# Substitutions in a minibinder for a Xylariales PH domain-containing protein

A leucine, set in a loop between another leucine and an arginine, is the landmark of the site examined here on a PH domain-containing protein from Xylariales.

Target sequence: MNPKNAANPAPLLRVFTTLIRTHHITSRKKLQRVRKAAAQHAVPYVLVRSGGAPGIMYAEAADEASVADWVATVQSLRYKDFQCVQKPAVAQVDVKPIALPDPLASIDRGGGAGFEEVTSTTEFAARMQERGLTGWFKQGMGYG

Starting binder, with 64 residues and three helices: MMSAKQEYYFREAMAYMKVYLELVGEDGEEVIREVRRELRRMSIKDLQYLIVRLIRIILAALQQ

Co-folded model of the target and the binder:
């Protein structure tokens, strides 16, 4: 950390993440509740693989309790074969992100900036790679 | 309008933003003032998203 900011404590550099596997994610009503739970528990980003087997959800936040509380709420929605395959924990980054983007340029991606839905595991894996979580994701899903 | 909750996330986001600006060499007072103005207009949801994004960006920079 740069001592130039010594008057303010250096902020914590930790992101907490979780991964959930289900049989399917197809209910629009349940997905709205998943999205609402993210707002309730200060989880600023959720990624969902919908439409096929397996259903997959990823969430990230700056606080462990936020992610844990979100997981508990999602579990209460009773998705078939619900498993939290990566419990809420500090993210273990295994691949460096490629470039330092302008953080403000991505904020105007629309009202769904904190919630993304993809329909293939390939697209889901690509989002995990962007975050440097490919190994963590493969371990959770059992891909080896 | 800034609630206590919005104020909290605004302060957090500014702290991370200042670290980012220093890393990219753009931490001049004029830039910081403009960034502060922009962040004051952001919703709690957008501030929360920005914070997580900044953490990921800063971590990547420190690992290079």
């Amino acid at each position: 950390m740069n001592p130039k900011n010594a008057a303010n404590p250096a902020p914590l550099l930790r992101v907490f993440t979780t991964l959930i596997r289900t049989h399917h994610i197809t209910s629009r009503k349940k997905l709205q509740r998943v999205r609402k739970a993210a707002a309730q528990h200060a989880v600023p980003y959720v990624l969902v693989r919908s439409g096929g087997a397996p259903g997959i959800m990823y969430a990230e936040a700056a606080d462990e309790a936020s992610v844990a509380d979100w997981v508990a709420t999602v579990q209460s929605l009773r998705y078939k074969d619900f498993q939290c395959v990566q419990k809420p924990a500090v993210a273990q980054v295994d691949v460096k992100p490629i470039a330092l983007p302008d953080p403000l340029a991505s904020i105007d991606r629309g009202g769904g900036a904190g919630f993304e839905e993809v329909t293939s595991t390939t697209e889901f894996a690509a989002r995990m790679q962007e975050r440097g979580l490919t190994g963590w994701f493969k371990q959770g899903m059992g891909y080896g | 309008m800034m609630s206590a909750k919005q104020e909290y996330y605004f302060r957090e986001a500014m702290a991370y933003m200042k670290v980012y600006l220093e890393l990219v060499g753009e931490d001049g007072e004029e830039v910081i003032r403009e960034v502060r103005r922009e962040l004051r207009r952001m919703s709690i949801k957008d501030l929360q998203y920005l914070i997580v994004r900044l953490i990921r960006i800063i971590l990547a920079a420190l690992q290079q």

Nothing here is measured: both the structures and the effects on binding come from computational prediction. All substitutions are in the binder, and target residues are labelled as such, as with that leucine, target L13. Each variant is compared with the parent sequence, the best design up to that point.

(1) Bearing the I55V substitution, the binder is predicted to bind the target less strongly. Valine shortens this helix 3 side chain by one carbon, but neither design can be placed reliably on the target, so contacts offer no explanation. The parent sequence is kept.

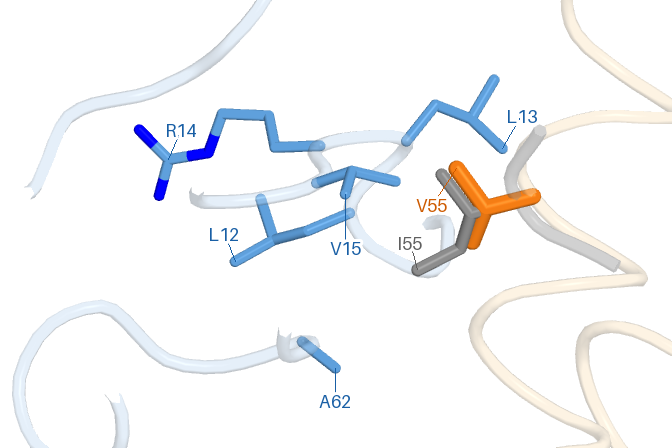
I55V is shown with target L12, L13, R14 and V15, with the old side chain gray, the new one orange and target residues blue. Each close-up shows one of several predicted models, with close polar atoms joined by dashes; the text counts only contacts that most of the models share.

(2) After Y16E, D46I and A61K, predicted binding is reduced. Helix 1 trades an aromatic ring for an acid, while helix 3 loses an acid and gains a base. With both poses uncertain, the cause cannot be traced, and the substitutions are dropped.

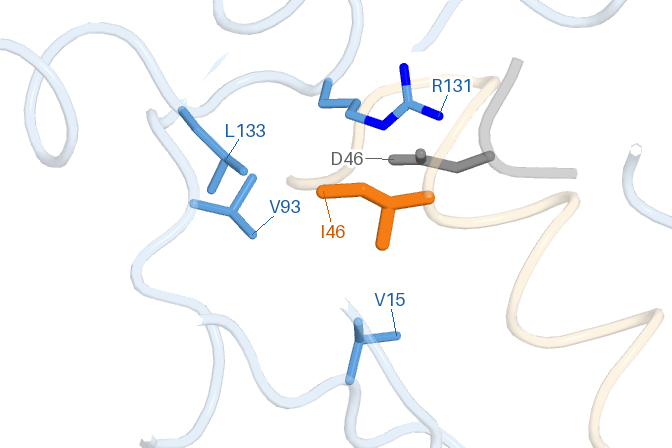
D46I is shown with target V15, V93, R131 and L133, with the old binder laid onto the new pose.

(3) Once E29P is introduced, the binder is expected to bind more tightly. The parent sequence has no dependable pose, and in the variant P29, in helix 2, makes no consistent contact with the target. Proline restricts the backbone, so the benefit may come through the binder's own shape. E29P is carried forward.

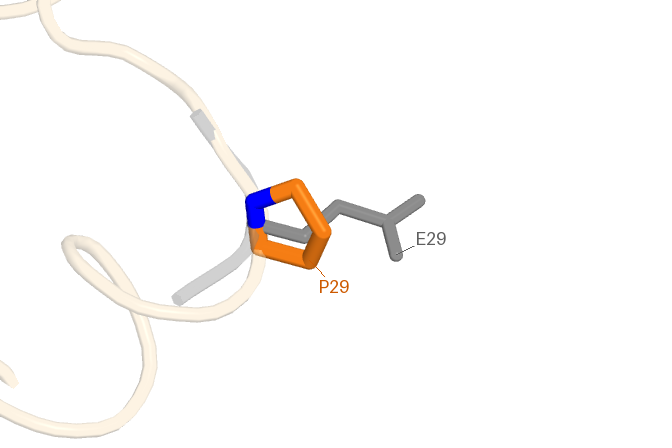
E29P is shown with no target residue near enough to be drawn.

(4) Swapped into the parent sequence, M17Y, M42L and I58S boost modelled binding. In helix 1, M17 rests against target L104, whereas Y17 covers target P103 as well, plausibly because an aromatic ring packs well against proline. Loop residue 42 grazes target I107 and, as leucine, also target L104. Position 58 in helix 3 stays against target L13.

Elsewhere, binder E38 gains contact with target L104, and binder R53 loses a hydrogen bond to target S106. No substitution can be credited alone, and all three are carried forward.

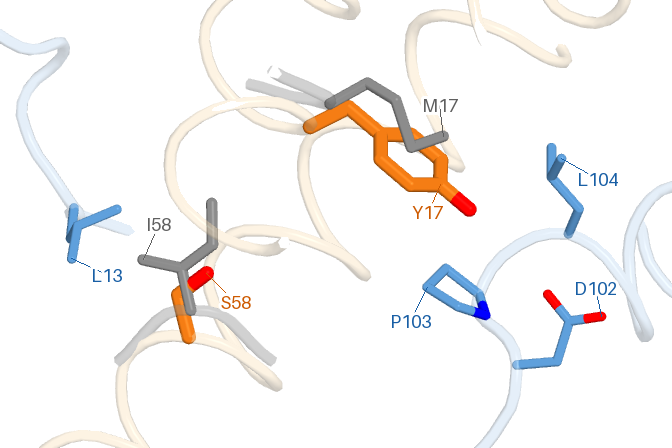
M17Y and I58S are shown with target L13, D102, P103 and L104.

(5) The predicted effect of Y17I, L39K and R56Q is that binding gets much weaker. The variant has no reliable pose. It lacks the ring that covers target P103 and L104, puts a charge in helix 2 where leucine brushes target L104, and removes the helix 3 arginine that forms a salt bridge with target E60. Any of these could contribute, and the parent sequence stands.

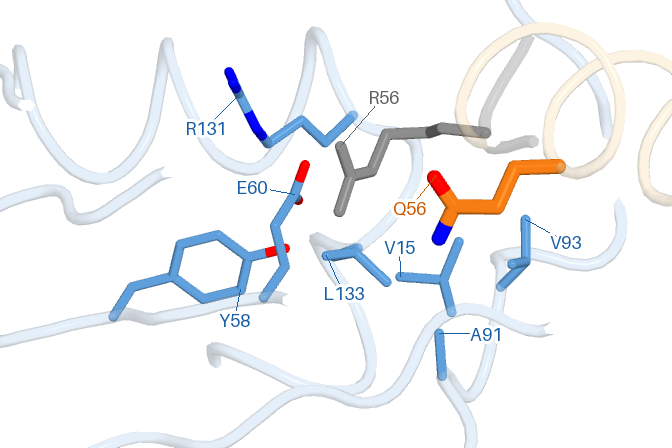
R56Q is shown with target V15, Y58, E60 and R131.

(6) Bearing Y17R, Y20K and R56K, the binder is predicted to bind far less strongly. Both helix 1 tyrosines lie against target P103 in the parent sequence, and charged replacements probably suit that nonpolar surface poorly. Lysine keeps the charge at position 56 but may not reproduce arginine's pairing with target E60. The variant's placement is too uncertain to tell, and it is discarded.

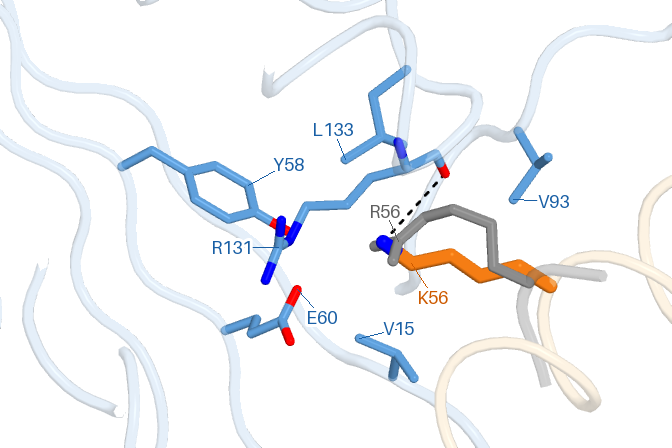
R56K is shown with target V15, Y58, E60 and R131.

(7) After E38P and V52E, computed binding is sharply reduced. No dependable pose remains. Proline may distort helix 2 where E38 meets target L104. In helix 3, V52 sits against target V15, E60, A61 and A62, so glutamate there would probably bury one negative charge beside another. Neither substitution is kept.

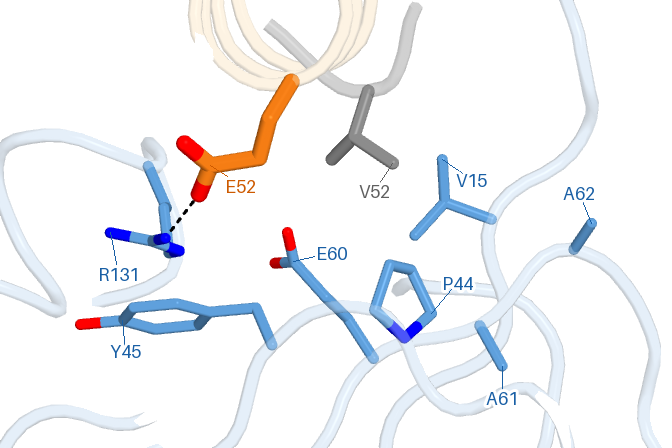
V52E is shown with target V15, E60, A61 and A62.

(8) Once R53V is introduced, the binder is expected to bind more tightly. This helix 3 position gives up a hydrogen bond to the backbone of target P103 but still packs against that residue, which suggests that an uncharged side chain suits the spot better. Binder V19 also gains contact with target L13, while binder V52 loses target A62. R53V is carried forward.

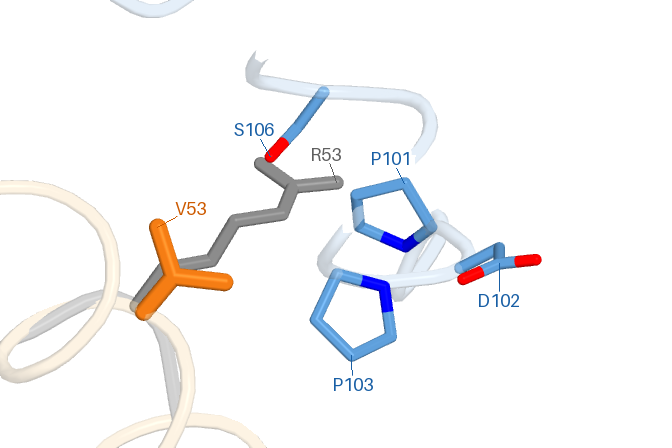
R53V is shown with target P101, D102, P103 and S106.

(9) Swapped into the parent sequence, D46Q and Y49R leave modelled binding about the same. In helix 3, position 46 exchanges packing against target I107 for a hydrogen bond to the backbone of target D108. Position 49 keeps target P44 but trades target Y45 and G111 for target I107, and binder V52 also reaches target P44. Gains and losses appear to cancel, and the parent sequence is kept.

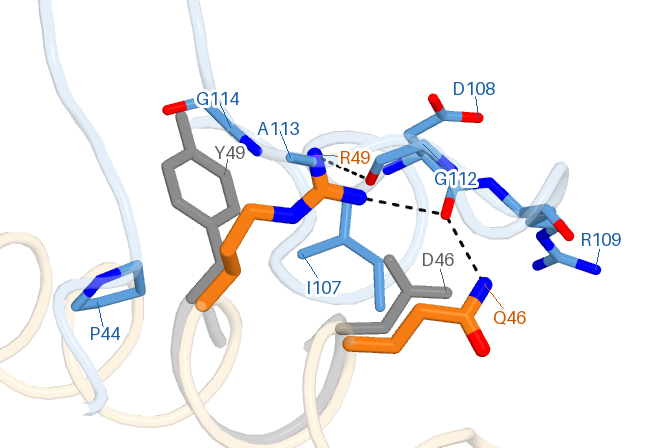
Y49R and D46Q are shown with target P44, I107, D108 and R109.

(10) The predicted effect of Y16W and E38I is that binding gets much weaker. In helix 1 of the parent sequence, Y16 lies along target P11, L12 and L13 and hydrogen bonds to the backbone of target L12. Tryptophan may not reproduce that fit, although replacing E38 beside target L104 could also matter. The variant cannot be positioned reliably and is dropped.

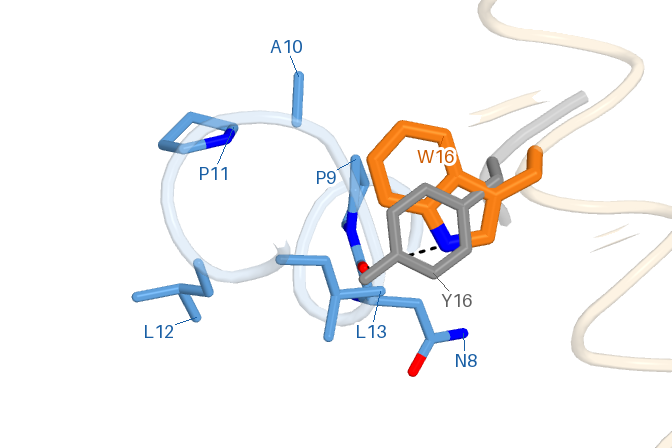
Y16W is shown with target A10, P11, L12 and L13.

(11) Bearing L59F, the binder is predicted to bind far less strongly. L59 in helix 3 rests on target L13, and this substitution alone leaves the pose uncertain. Both side chains are hydrophobic, so the larger, rigid ring is probably a poor fit for the space. The leucine is retained.

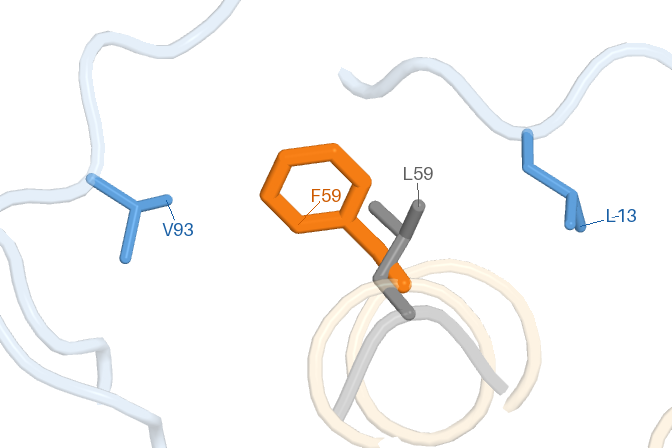
L59F is shown with target L13 and V93.

(12) After I55Q and R56Y, computed binding is greatly reduced. I55 packs against target L13, R14 and V15, whereas Q55 loses the leucine and hydrogen bonds to the backbone of target R14. Y56 gives up the salt bridge to target E60, instead touching target L12, V15 and R131 and hydrogen bonding to target Y58.

The pose shifts: binder E12 pairs with target R14, but binder Y16 loses its backbone hydrogen bond and its contact with target L13. The new interactions apparently fail to repay those lost, and the parent sequence stands.

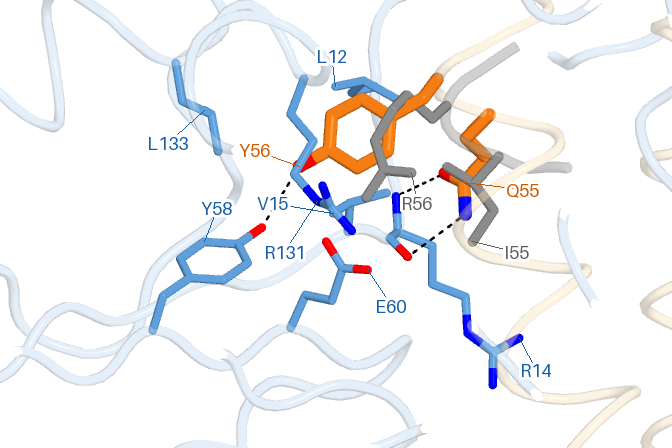
R56Y and I55Q are shown with target R14, V15, Y58, E60 and R131.

(13) Once L54F and L59M are introduced, the binder is expected to bind much more loosely. These helix 3 leucines meet target P103 and L13, respectively, and without them no trustworthy pose emerges. A preference for leucine's shape at position 59 would also fit variant 11, but L54F may contribute. Both substitutions are dropped.

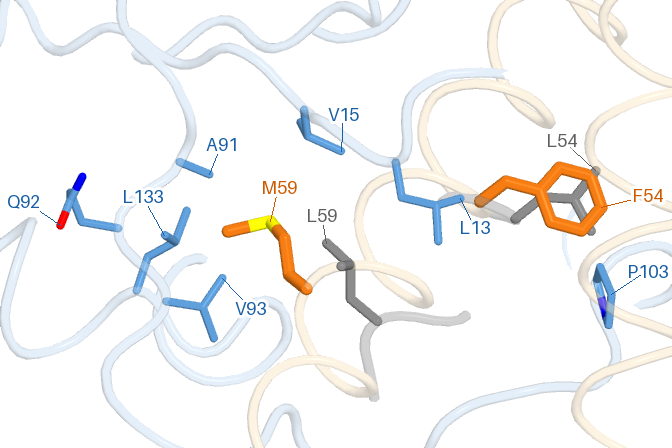
L59M and L54F are shown with target L13, V15, V93 and P103, with the variant laid onto the earlier design's pose.

(14) Swapped into the parent sequence, E12R and V19F boost modelled binding. In helix 1, E12 has no consistent partner, whereas R12 forms a salt bridge with target D63 and a hydrogen bond to the backbone of target A62. F19 keeps valine's contacts with target P11 and L13 and extends to target A10. Binder Q64 also gains a hydrogen bond to target K96. Charge pairing and wider nonpolar coverage may both help, and the two substitutions are carried forward.

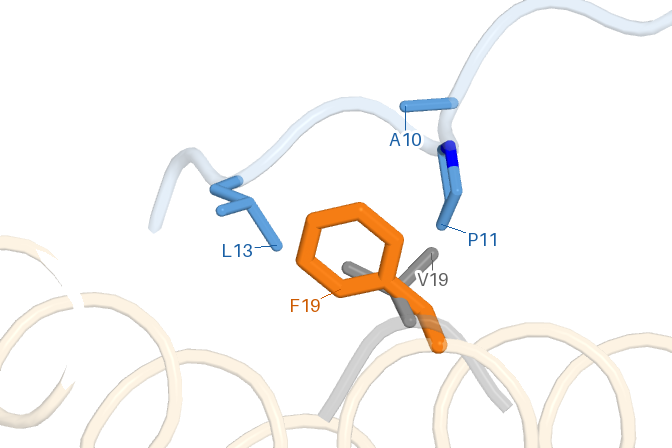
V19F is shown with target A10, P11 and L13.

(15) The predicted effect of F19Y, S58Y and L62V is that binding gets much weaker. Position 19 loses its hold on target A10, P11 and L13. In helix 3, position 62 no longer grazes target L13, while Y58 still touches it. Added bulk may crowd this target loop, though the effects cannot be separated. Contacts with target K96, P97 and P103 are also lost elsewhere, and the parent sequence is kept.

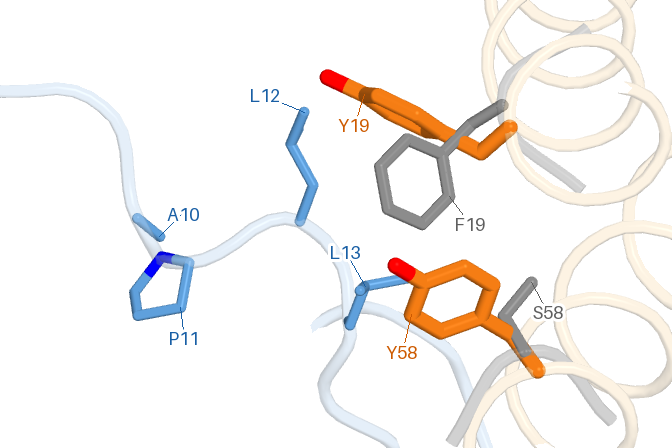
F19Y and S58Y are shown with target A10, P11, L12 and L13.

(16) Bearing A60I, the binder is predicted to bind with roughly unchanged strength. This helix 3 position switches from target K96 to target L100, and binder K45 gains target A113. However, binder I57 loses target L100, binder R56 loses target P97, and binder Q64 loses its hydrogen bond. Contacts seem merely redistributed, and the alanine is retained.

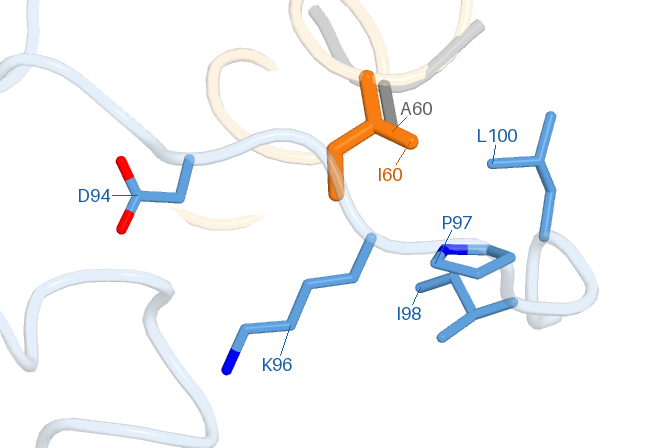
A60I is shown with target K96, P97, I98 and L100.

(17) After Y16V and D46L, computed binding is sharply reduced. The pose becomes uncertain. Valine has neither the ring that spans target P11 to L13 nor a hydroxyl to offer the target backbone. D46, beside target I107, tolerates glutamine in variant 9, so the lost tyrosine is the likelier cause, although D46L is not ruled out. The variant is discarded.

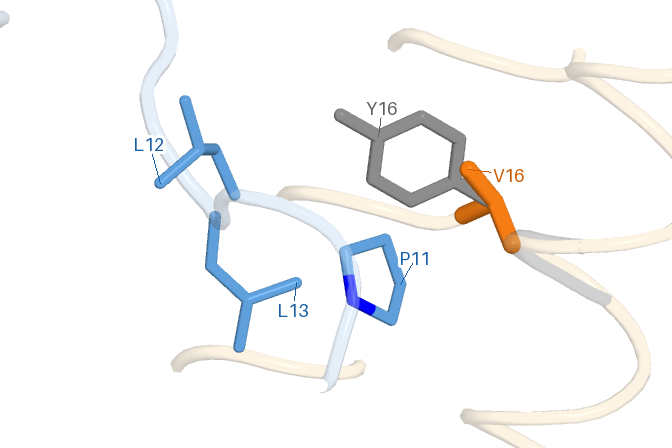
Y16V is shown with target P11, L12 and L13, with the variant laid onto the earlier design's pose.

(18) Once V53Y is introduced, the binder is expected to bind about as before. Tyrosine keeps valine's contacts with target P103 and S106 and adds a hydrogen bond to the backbone of target L100, while binder I57 moves from target L100 to target A99. The position appears to accept uncharged side chains of quite different sizes. The parent sequence is kept.

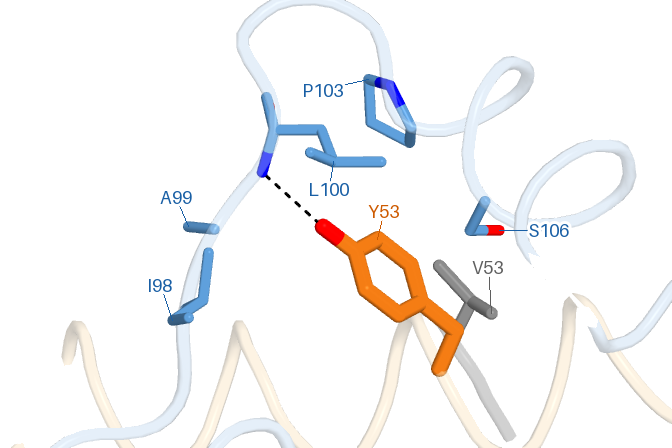
V53Y is shown with target A99, L100, P103 and S106.

The best design overall is variant 14, which carries E12R, M17Y, V19F, E29P, M42L, R53V and I58S and is predicted to bind far better than the starting binder.

Final sequence: MMSAKQEYYFRRAMAYYKFYLELVGEDGPEVIREVRRELRRLSIKDLQYLIVVLIRISLAALQQ

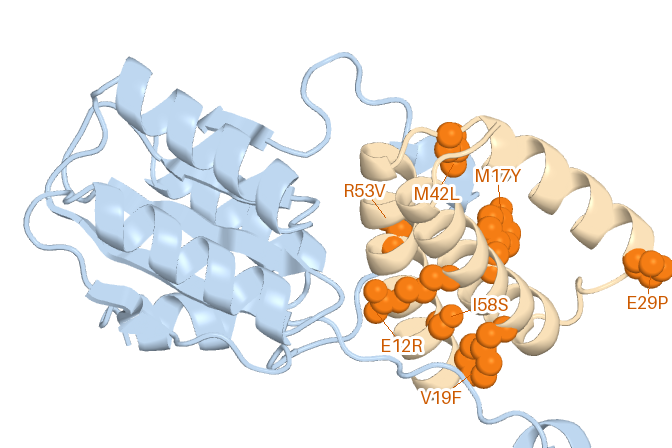
The whole final complex is shown with the target pale blue, the binder pale orange and the side chains that differ from the start as orange spheres.

The predictions favor a binder that covers two nonpolar patches. Around target L13, they favor binder Y16 with its backbone hydrogen bond, F19, and the aliphatic I55 and L59. Around target P103 and L104, they favor binder Y17, Y20 and L54, with an uncharged residue such as valine or tyrosine at position 53. Binder R56 and R12 pair with target E60 and D63, a compact nonpolar residue at position 52 sits beside target E60, and proline is preferred at position 29, away from the interface.

The predictions disfavor shortening binder I55 to valine or enlarging binder L59 to phenylalanine. On the less direct evidence of combined substitutions, they also disfavor replacing binder Y16 or R56, placing charges at positions 17, 20 or 52, and crowding target L13. An extra hydrogen bond does not by itself ensure stronger predicted binding.